# Shaping a helical minibinder against the ATP synthase epsilon chain

The starting design is a 77-residue minibinder whose two helices lie across the strands and loops of the ATP synthase epsilon chain from Rhodobacterales. All structures and outcomes here are computed rather than measured, with each effect judged by comparing predicted interfaces.

Target: MAEKLQFDLVTPERSLASYEATEVQIPAADGDLTALANHAPLITTLRPGILKVASETGTQEYLVTGGFAEISDKSTSVLAEKAAPASEATQEMIDEIVADAKRALDNAPADQIDILAKQIADIVSLANQLGLRA

Starting design: HERERERERIERLLREVRSRKAFLRRFLKGMEKYERENPEEQREVRERMKRLVKRFLEIYEEAEEELERRREELERQ

Folding the sequences together gives this model.
Amino acid sequence: MAEKLQFDLVTPERSLASYEATEVQIPAADGDLTALANHAPLITTLRPGILKVASETGTQEYLVTGGFAEISDKSTSVLAEKAAPASEATQEMIDEIVADAKRALDNAPADQIDILAKQIADIVSLANQLGLRA
Amino acid sequence: HERERERERIERLLREVRSRKAFLRRFLKGMEKYERENPEEQREVRERMKRLVKRFLEIYEEAEEELERRREELERQ
């Protein structure tokens, strides 16, 4: 039996998920990572992507943008600026995410242009994974 | 050469830490605004996550202080 961990996903406006999970796949900025029970402590930032959470009842997928994840031996907690179940993602949500990212790029200092361009590329990939247009 | 590169790295890291702190402060303000408007909704989960945000802020505050000390040491050399 896989050991369980507490999974929490929140945005400023709501808690989207709070349940026991066995595995959390996180779109971390420094590379995708998998959190399991008894994982060493880690804090990382998120890139736009799909958060995948396995539990006894199956796998749940969430669109996430911007934020942080804390991983510990008993829990994985995700703070996202925007999040939704992948099945509820809409073209309007993607359009809004793209608009926000382009506005940030338009206003970016020169030393941040590469990072923000990468973020837009991640958003395009995210949209394609959802069957949407960026 | 090496001192200048390390100074530039420290400045880059300071900008990153400060940016992360600014994001977390905005996140916390959004959580507190929602809580004022909906004080009992999902209270247990929200309090747990609010504590997490505050813990992240403490971590980045300590990182900022360490980087500032490191910068001062380079200036004294």

On the binder's first helix, Phe23 and Leu24 meet target Phe68, Phe27 rests among target Val10, Thr11, Pro12, Leu79 and Ala80, and Met31 and Tyr34 follow the target's Pro12–Glu13 loop. The second helix lays Met49, Leu52 and Phe56 over the strands around target Leu79. Binder Arg15, Arg48 and Arg55 form salt bridges with target Asp111, Asp8 and Glu70, respectively.

Each round makes replacements in the binder and compares the result with the incumbent, the best design so far.

## The first helix and the connecting loop

Would the M31L variant outcompete the starting design?

Prediction: No, it would plausibly lose. Met31 packs against target Pro12, whereas leucine only grazes Val10, Thr11 and Pro12. Binder Arg46 also loses its hydrogen bond to the Pro12 backbone. A flexible, unbranched side chain may fit this loop more easily.

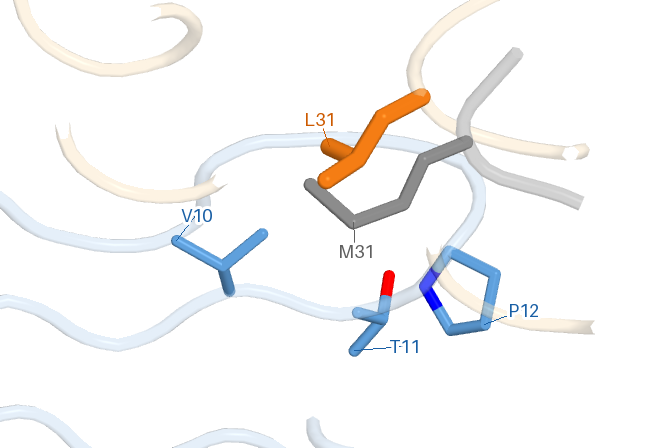
M31L beside target Val10, Thr11 and Pro12, with the old side chain in gray, the new one in orange and the target's residues in blue. Throughout, dashed lines are the polar contacts of just the one model drawn; a bond that most other predictions lack is treated as absent in the text.

Is L24W+Q42T a gain or a loss for binding?

Prediction: Seemingly a loss. Tryptophan keeps Leu24's contact with target Phe68 and adds Leu79, but threonine gives up Gln42's hydrogen bond to the target's Ser15 backbone. Binder Phe27, Val53 and Phe56 each shed some packing. Crowding or the missing bond could be responsible.

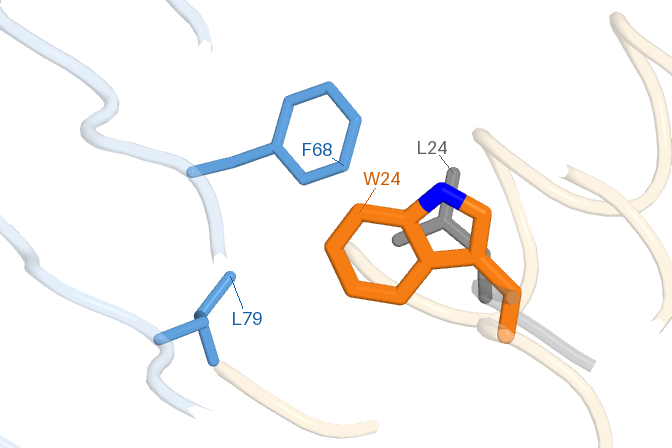
L24W with target Phe68 and Leu79.

Is F27T+V45A likely to harm binding?

Prediction: Yes, it is likely harmful. Of Phe27's broad patch on the target, threonine retains only Pro12. Alanine leaves Val45's partner, target Ser15, and merely brushes Asp8 and Ser18. Both replacements remove nonpolar surface, probably leaving the interface underfilled.

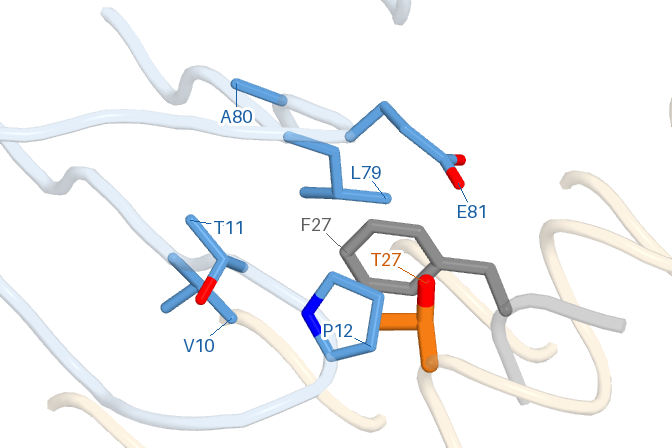
F27T with target Val10, Pro12, Leu79 and Ala80.

Does Y34W+N38R improve binding?

Prediction: Yes, by a large margin. Tyr34 packs only on target Glu13, while tryptophan's larger ring system also covers Arg14 and Ser15. Arginine hydrogen-bonds to the Glu13 backbone, where Asn38 had no steady contact. Binder Met31 gains a backbone-to-backbone hydrogen bond with target Pro12 as Arg46 loses its bond there. Together the replacements appear to grip the loop more fully, and this becomes the incumbent.

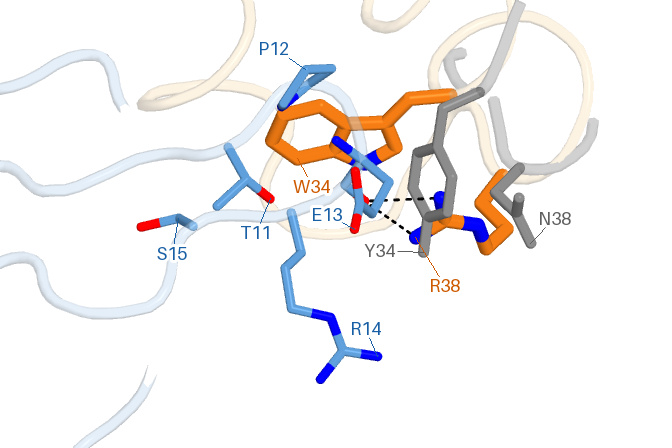
Y34W+N38R with target Glu13, Arg14 and Ser15.

How does F27M+R38S rate: better, worse or equivalent?

Prediction: A far worse binder. Methionine keeps most of Phe27's partners but misses target Ala80, and serine drops Arg38's bond to the Glu13 backbone. Binder Met31 also slips off target Pro12. A looser hold on the loop is plausible, though neither replacement can be blamed alone.

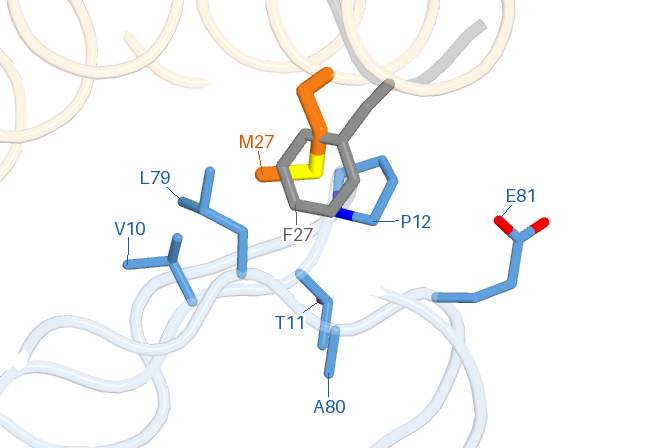
F27M with target Val10, Pro12, Leu79 and Ala80.

## Across the target's strands

Would the F23N+M49I variant beat the incumbent?

Prediction: No, it would plausibly lose heavily. Phe23 covers target Gly66, Gly67, Phe68 and Glu81, while the small, polar asparagine hardly reaches Phe68. Isoleucine keeps Met49's contacts with target Val10 and Leu79 but loses Asp8 and Ser77. Uncovering the Phe68 patch may be costly, although both replacements could contribute.

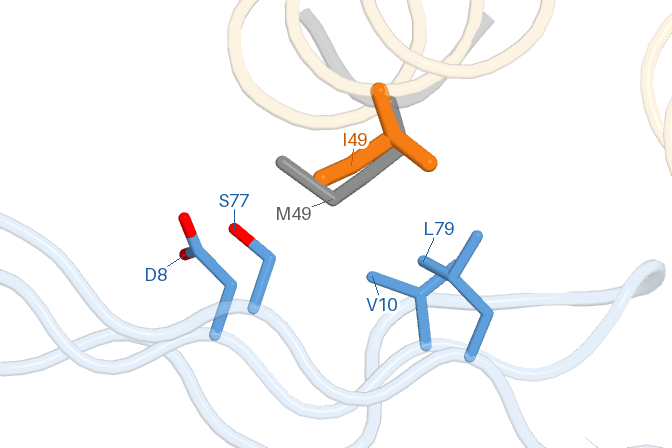
M49I with target Asp8, Val10, Ser77 and Leu79.

Should R55L+F56L count as a gain or a loss?

Prediction: Seemingly neither. Arg55's salt bridge with target Glu70 disappears, and Leu56 keeps Ile43 while losing the ring's contacts with Phe68, Glu70 and Leu79. Binder Lys33 gains a salt bridge with target Glu13. That may compensate, or the lost contacts may be worth little. The incumbent stays.

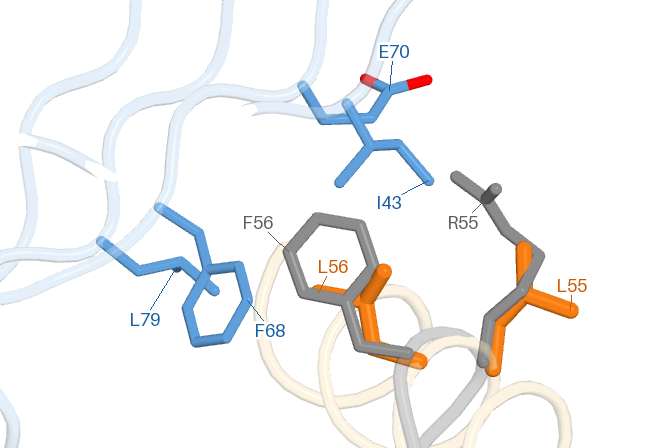
R55L+F56L with target Ile43, Phe68, Glu70 and Leu79.

Is F27Y+M49Q likely to hurt binding?

Prediction: Yes, it likely is. Tyrosine keeps most of Phe27's packing and hydrogen-bonds to the backbone of target Val10 and Ala80. Glutamine turns Met49's packing on target Asp8 and Ser77 into hydrogen bonds. Polar groups must shed water to enter an interface, and these bonds may not repay that cost.

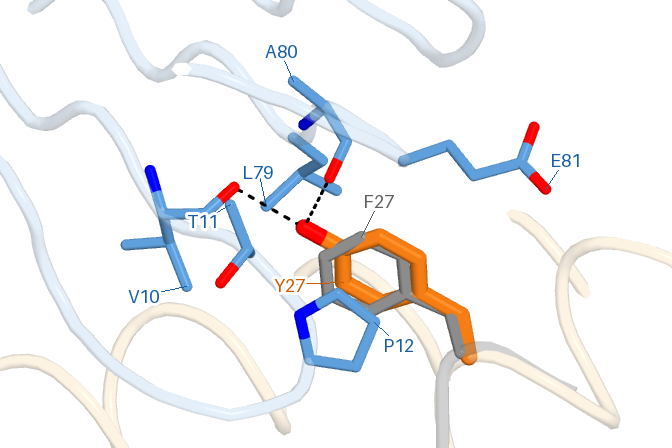
F27Y with target Val10, Pro12, Leu79 and Ala80.

Does F27V+R48Y strengthen binding?

Prediction: No, it makes binding much worse. The incumbent has Phe27 on the target's nonpolar patch and Arg48 paired with target Asp8. Valine is much smaller and tyrosine lacks the charge, but the variant cannot be placed with confidence, so its contacts are unknown.

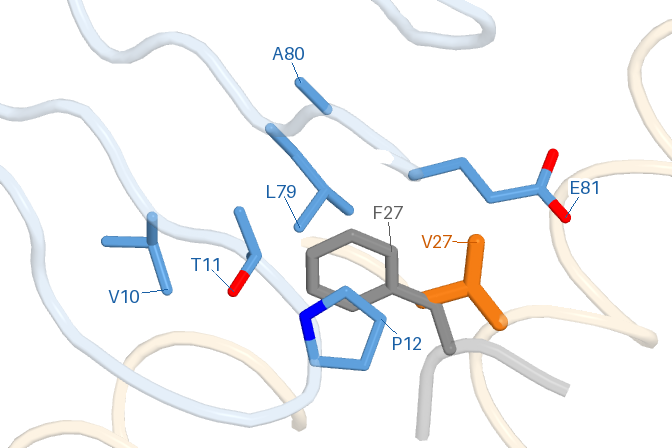
F27V with target Val10, Pro12, Leu79 and Ala80.

## Around the rim and along the loop

Is the R20H variant better, worse or equivalent?

Prediction: A better binder. Arg20 packs on target Thr45 and Phe68, while histidine touches only Phe68. A compact ring may suit that aromatic neighbor better than a long, charged chain, though the contacts alone don't explain the gain. His20 joins the incumbent.

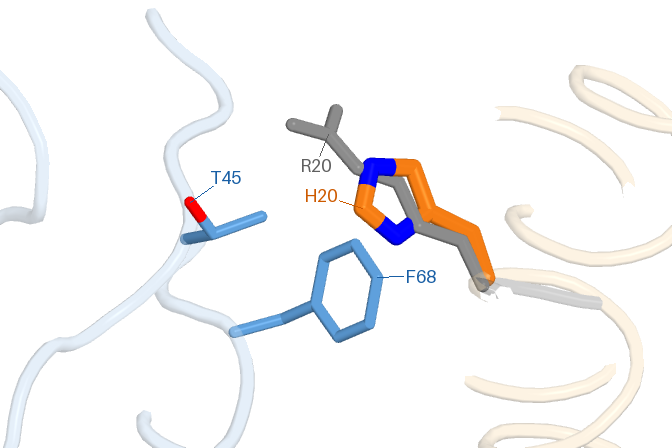
R20H with target Thr45 and Phe68.

Would R12K outcompete the incumbent?

Prediction: Plausibly not; they look evenly matched. Binder Arg12 has no steady partner, and lysine only skims target Asp111. Keeping the charge at a peripheral site seems to change little, and Arg12 stays.

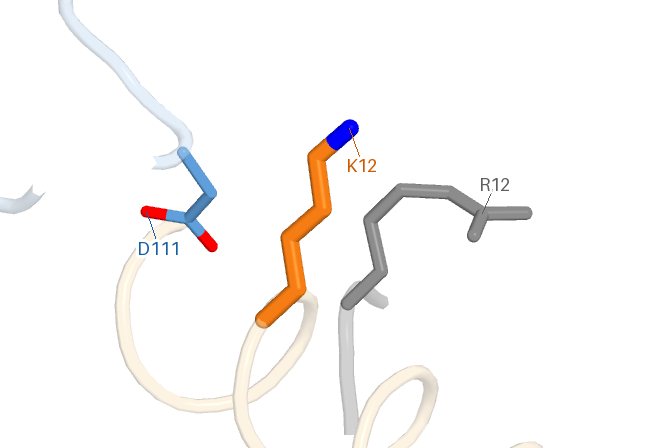
R12K near target Asp111.

Does W34F look like a gain or a loss?

Prediction: Seemingly a loss. Phenylalanine retains target Glu13 but loses tryptophan's reach to Arg14 and Ser15. The hydrogen bonds from binder Met31 and Arg38 to the loop's backbone vanish too. This lone replacement suggests that Trp34 both covers the loop and helps seat its neighbors.

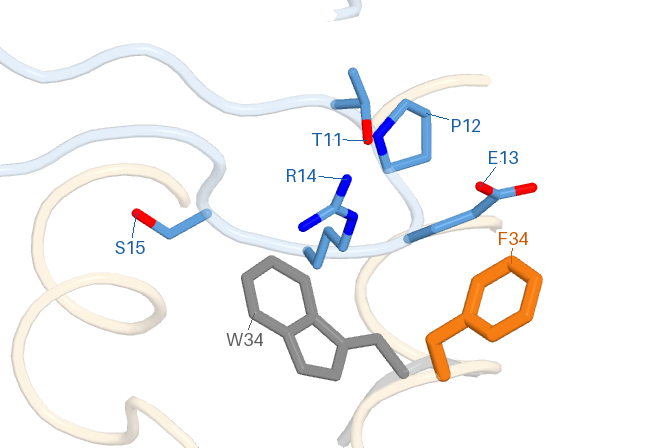
W34F with target Glu13, Arg14 and Ser15.

Is L52M likely to be harmful?

Prediction: No, it is likely neutral. Methionine keeps Leu52's packing on target Glu70 and Leu79 and adds Ser77. Either nonpolar chain seems adequate, and leucine is retained.

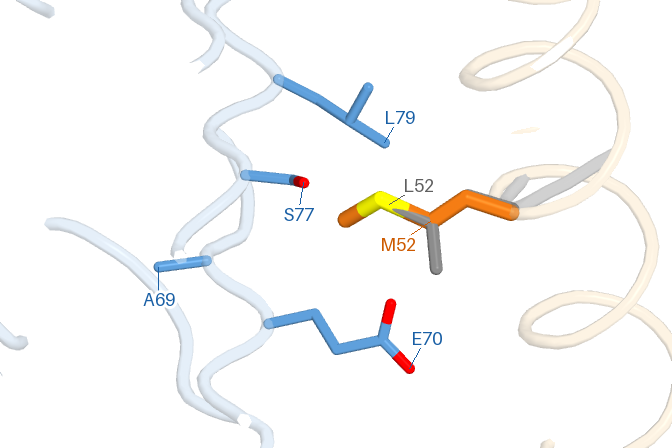
L52M with target Glu70, Ser77 and Leu79.

Does E11R+S19Q improve binding?

Prediction: No, it is roughly neutral. Binder position 11 has no steady contact with either charge. Unlike Ser19, glutamine hydrogen-bonds to target Gln112, but a bond at the rim probably competes with water. Neither replacement is kept.

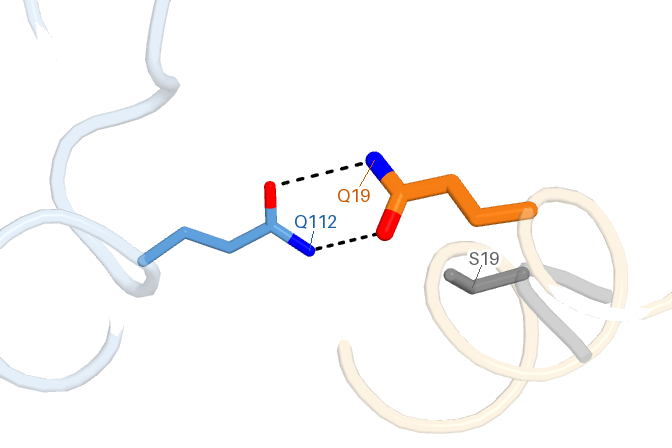
S19Q with target Gln112.

Where does Q42E land: better, worse or equivalent?

Prediction: Equivalent. Glutamate still packs on target Ser15 but lacks glutamine's hydrogen-bond donor and loses the backbone bond. Binder Val45 also leaves Ser15, while Lys33 gains a salt bridge with target Glu13. The changes may cancel, and Gln42 remains.

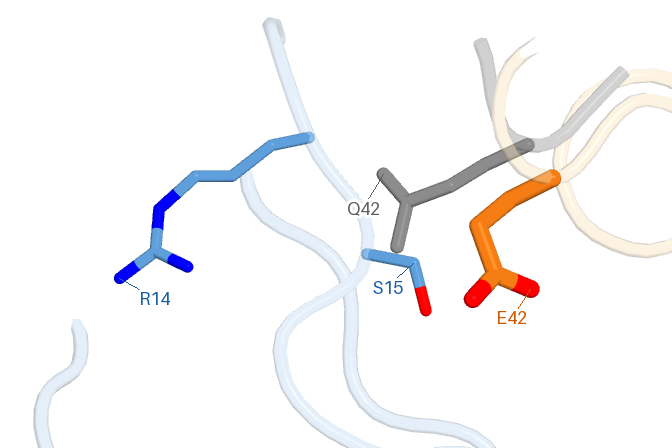
Q42E with target Arg14 and Ser15.

Would the R15F+G30L variant outdo the incumbent?

Prediction: No, it would plausibly lose. Phenylalanine trades Arg15's salt bridge with target Asp111 for packing on Pro109 and Gln112. Leucine presses on target Pro12, which Gly30 only grazes, while binder Met31 loses its backbone bond and Trp34 leaves target Ser15. The added bulk may displace the loop, or the lost charge may matter.

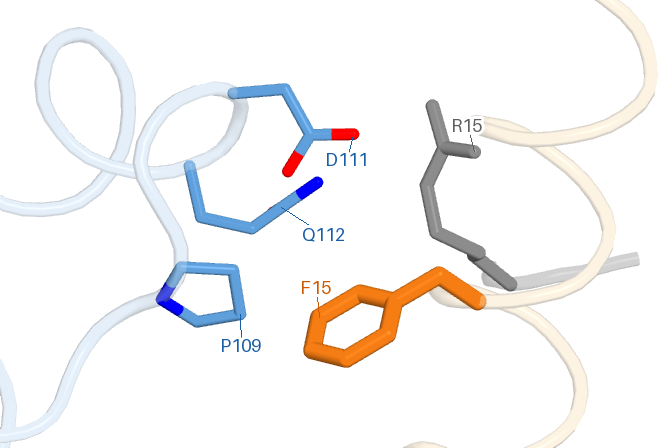
R15F with target Pro109, Asp111 and Gln112.

## The nonpolar face and its borders

Is F27V+W34H a gain or a loss?

Prediction: Seemingly a large loss. Valine keeps only target Pro12 from Phe27's patch, and histidine holds none of Trp34's contacts. Binder Met31 and Arg38 also release the loop. Phe23 picks up target Pro12 and Leu79, apparently too little to make up for shrinking both aromatic side chains.

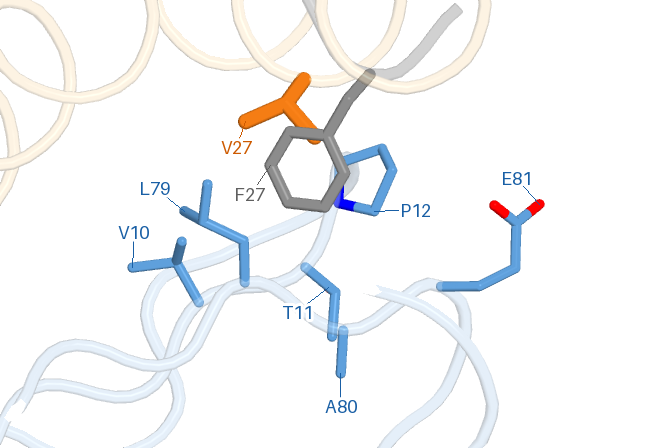
F27V with target Val10, Pro12, Leu79 and Ala80.

Is M49A+F56I likely to harm binding?

Prediction: No, it is likely beneficial. Alanine keeps only target Val10 of Met49's partners, and isoleucine keeps Ile43 and Phe68 while giving up Phe56's contacts with Glu70 and Leu79. Meanwhile binder Trp34 gains target Val10, and Val45 and Arg48 engage target Ser18. Smaller side chains may let the helices settle more snugly, though the credit cannot be divided. This becomes the incumbent.

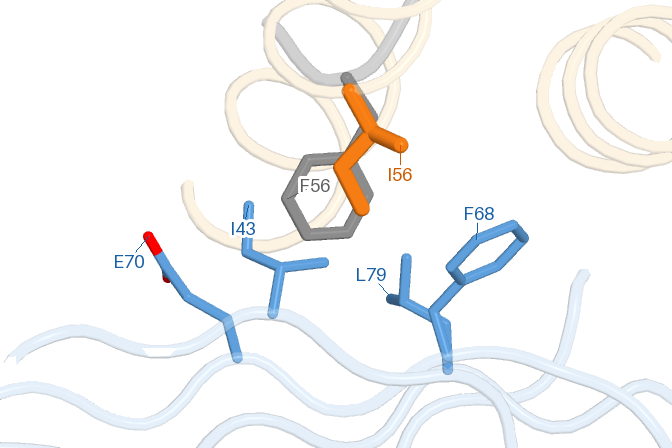
F56I with target Ile43, Phe68, Glu70 and Leu79.

Does W34M+L52A improve binding?

Prediction: No, it makes binding worse. Methionine keeps target Glu13 and Arg14 but loses Trp34's contacts with Val10 and Ser15. Alanine scarcely reaches Leu52's partners, target Glu70 and Leu79, and binder Met31 again leaves target Pro12. This fits a preference for tryptophan at 34, although trimming Leu52 may contribute.

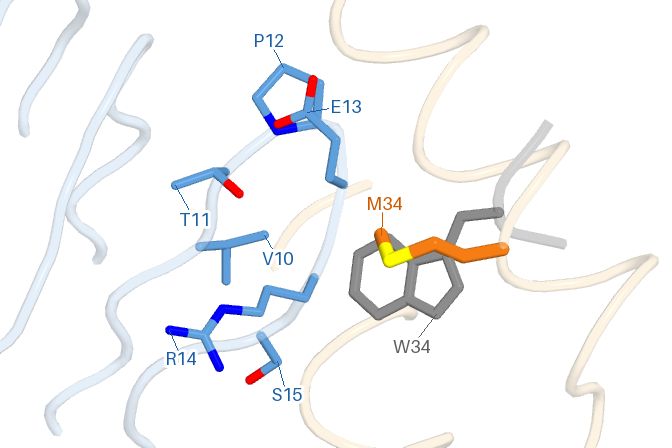
W34M with target Val10, Glu13, Arg14 and Ser15.

## What this target wants

The best design carries R20H+Y34W+N38R+M49A+F56I. It has a confidently modelled interface and is predicted to bind far better than the start.

Final design: HERERERERIERLLREVRSHKAFLRRFLKGMEKWERERPEEQREVRERAKRLVKRILEIYEEAEEELERRREELERQ

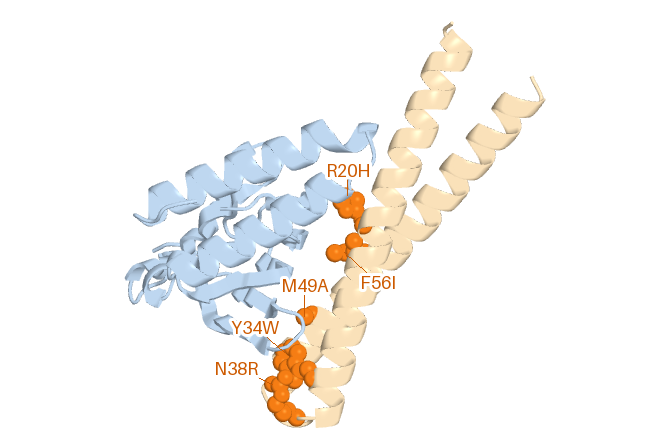
The final complex, with the target in pale blue, the binder in pale orange and the side chains that differ from the start as orange spheres.

The predictions favor a firm hold on the target's Pro12–Ser15 stretch: a broad tryptophan at binder position 34, a flexible methionine at 31, and an arginine at 38 that reaches the backbone. They also favor phenylalanine at 27, over target Val10 and Leu79, and at 23, over target Phe68. Every variant altering either ring fares worse, though each carries a second replacement.

Elsewhere, the predictions favor compact side chains: histidine at binder position 20, and alanine at 49 together with isoleucine at 56. Leucine and methionine serve equally at 52. The salt bridges from binder Arg15 and Arg48 seem prudent to keep, though neither is tested alone, while extra polar contacts at the rim bring no predicted gain.

The changes to avoid, on these predictions, are shrinking the first helix's aromatics at 23, 27 and 34, burying polar groups near target Val10 and Leu79, and adding bulk that may unseat the Pro12 loop.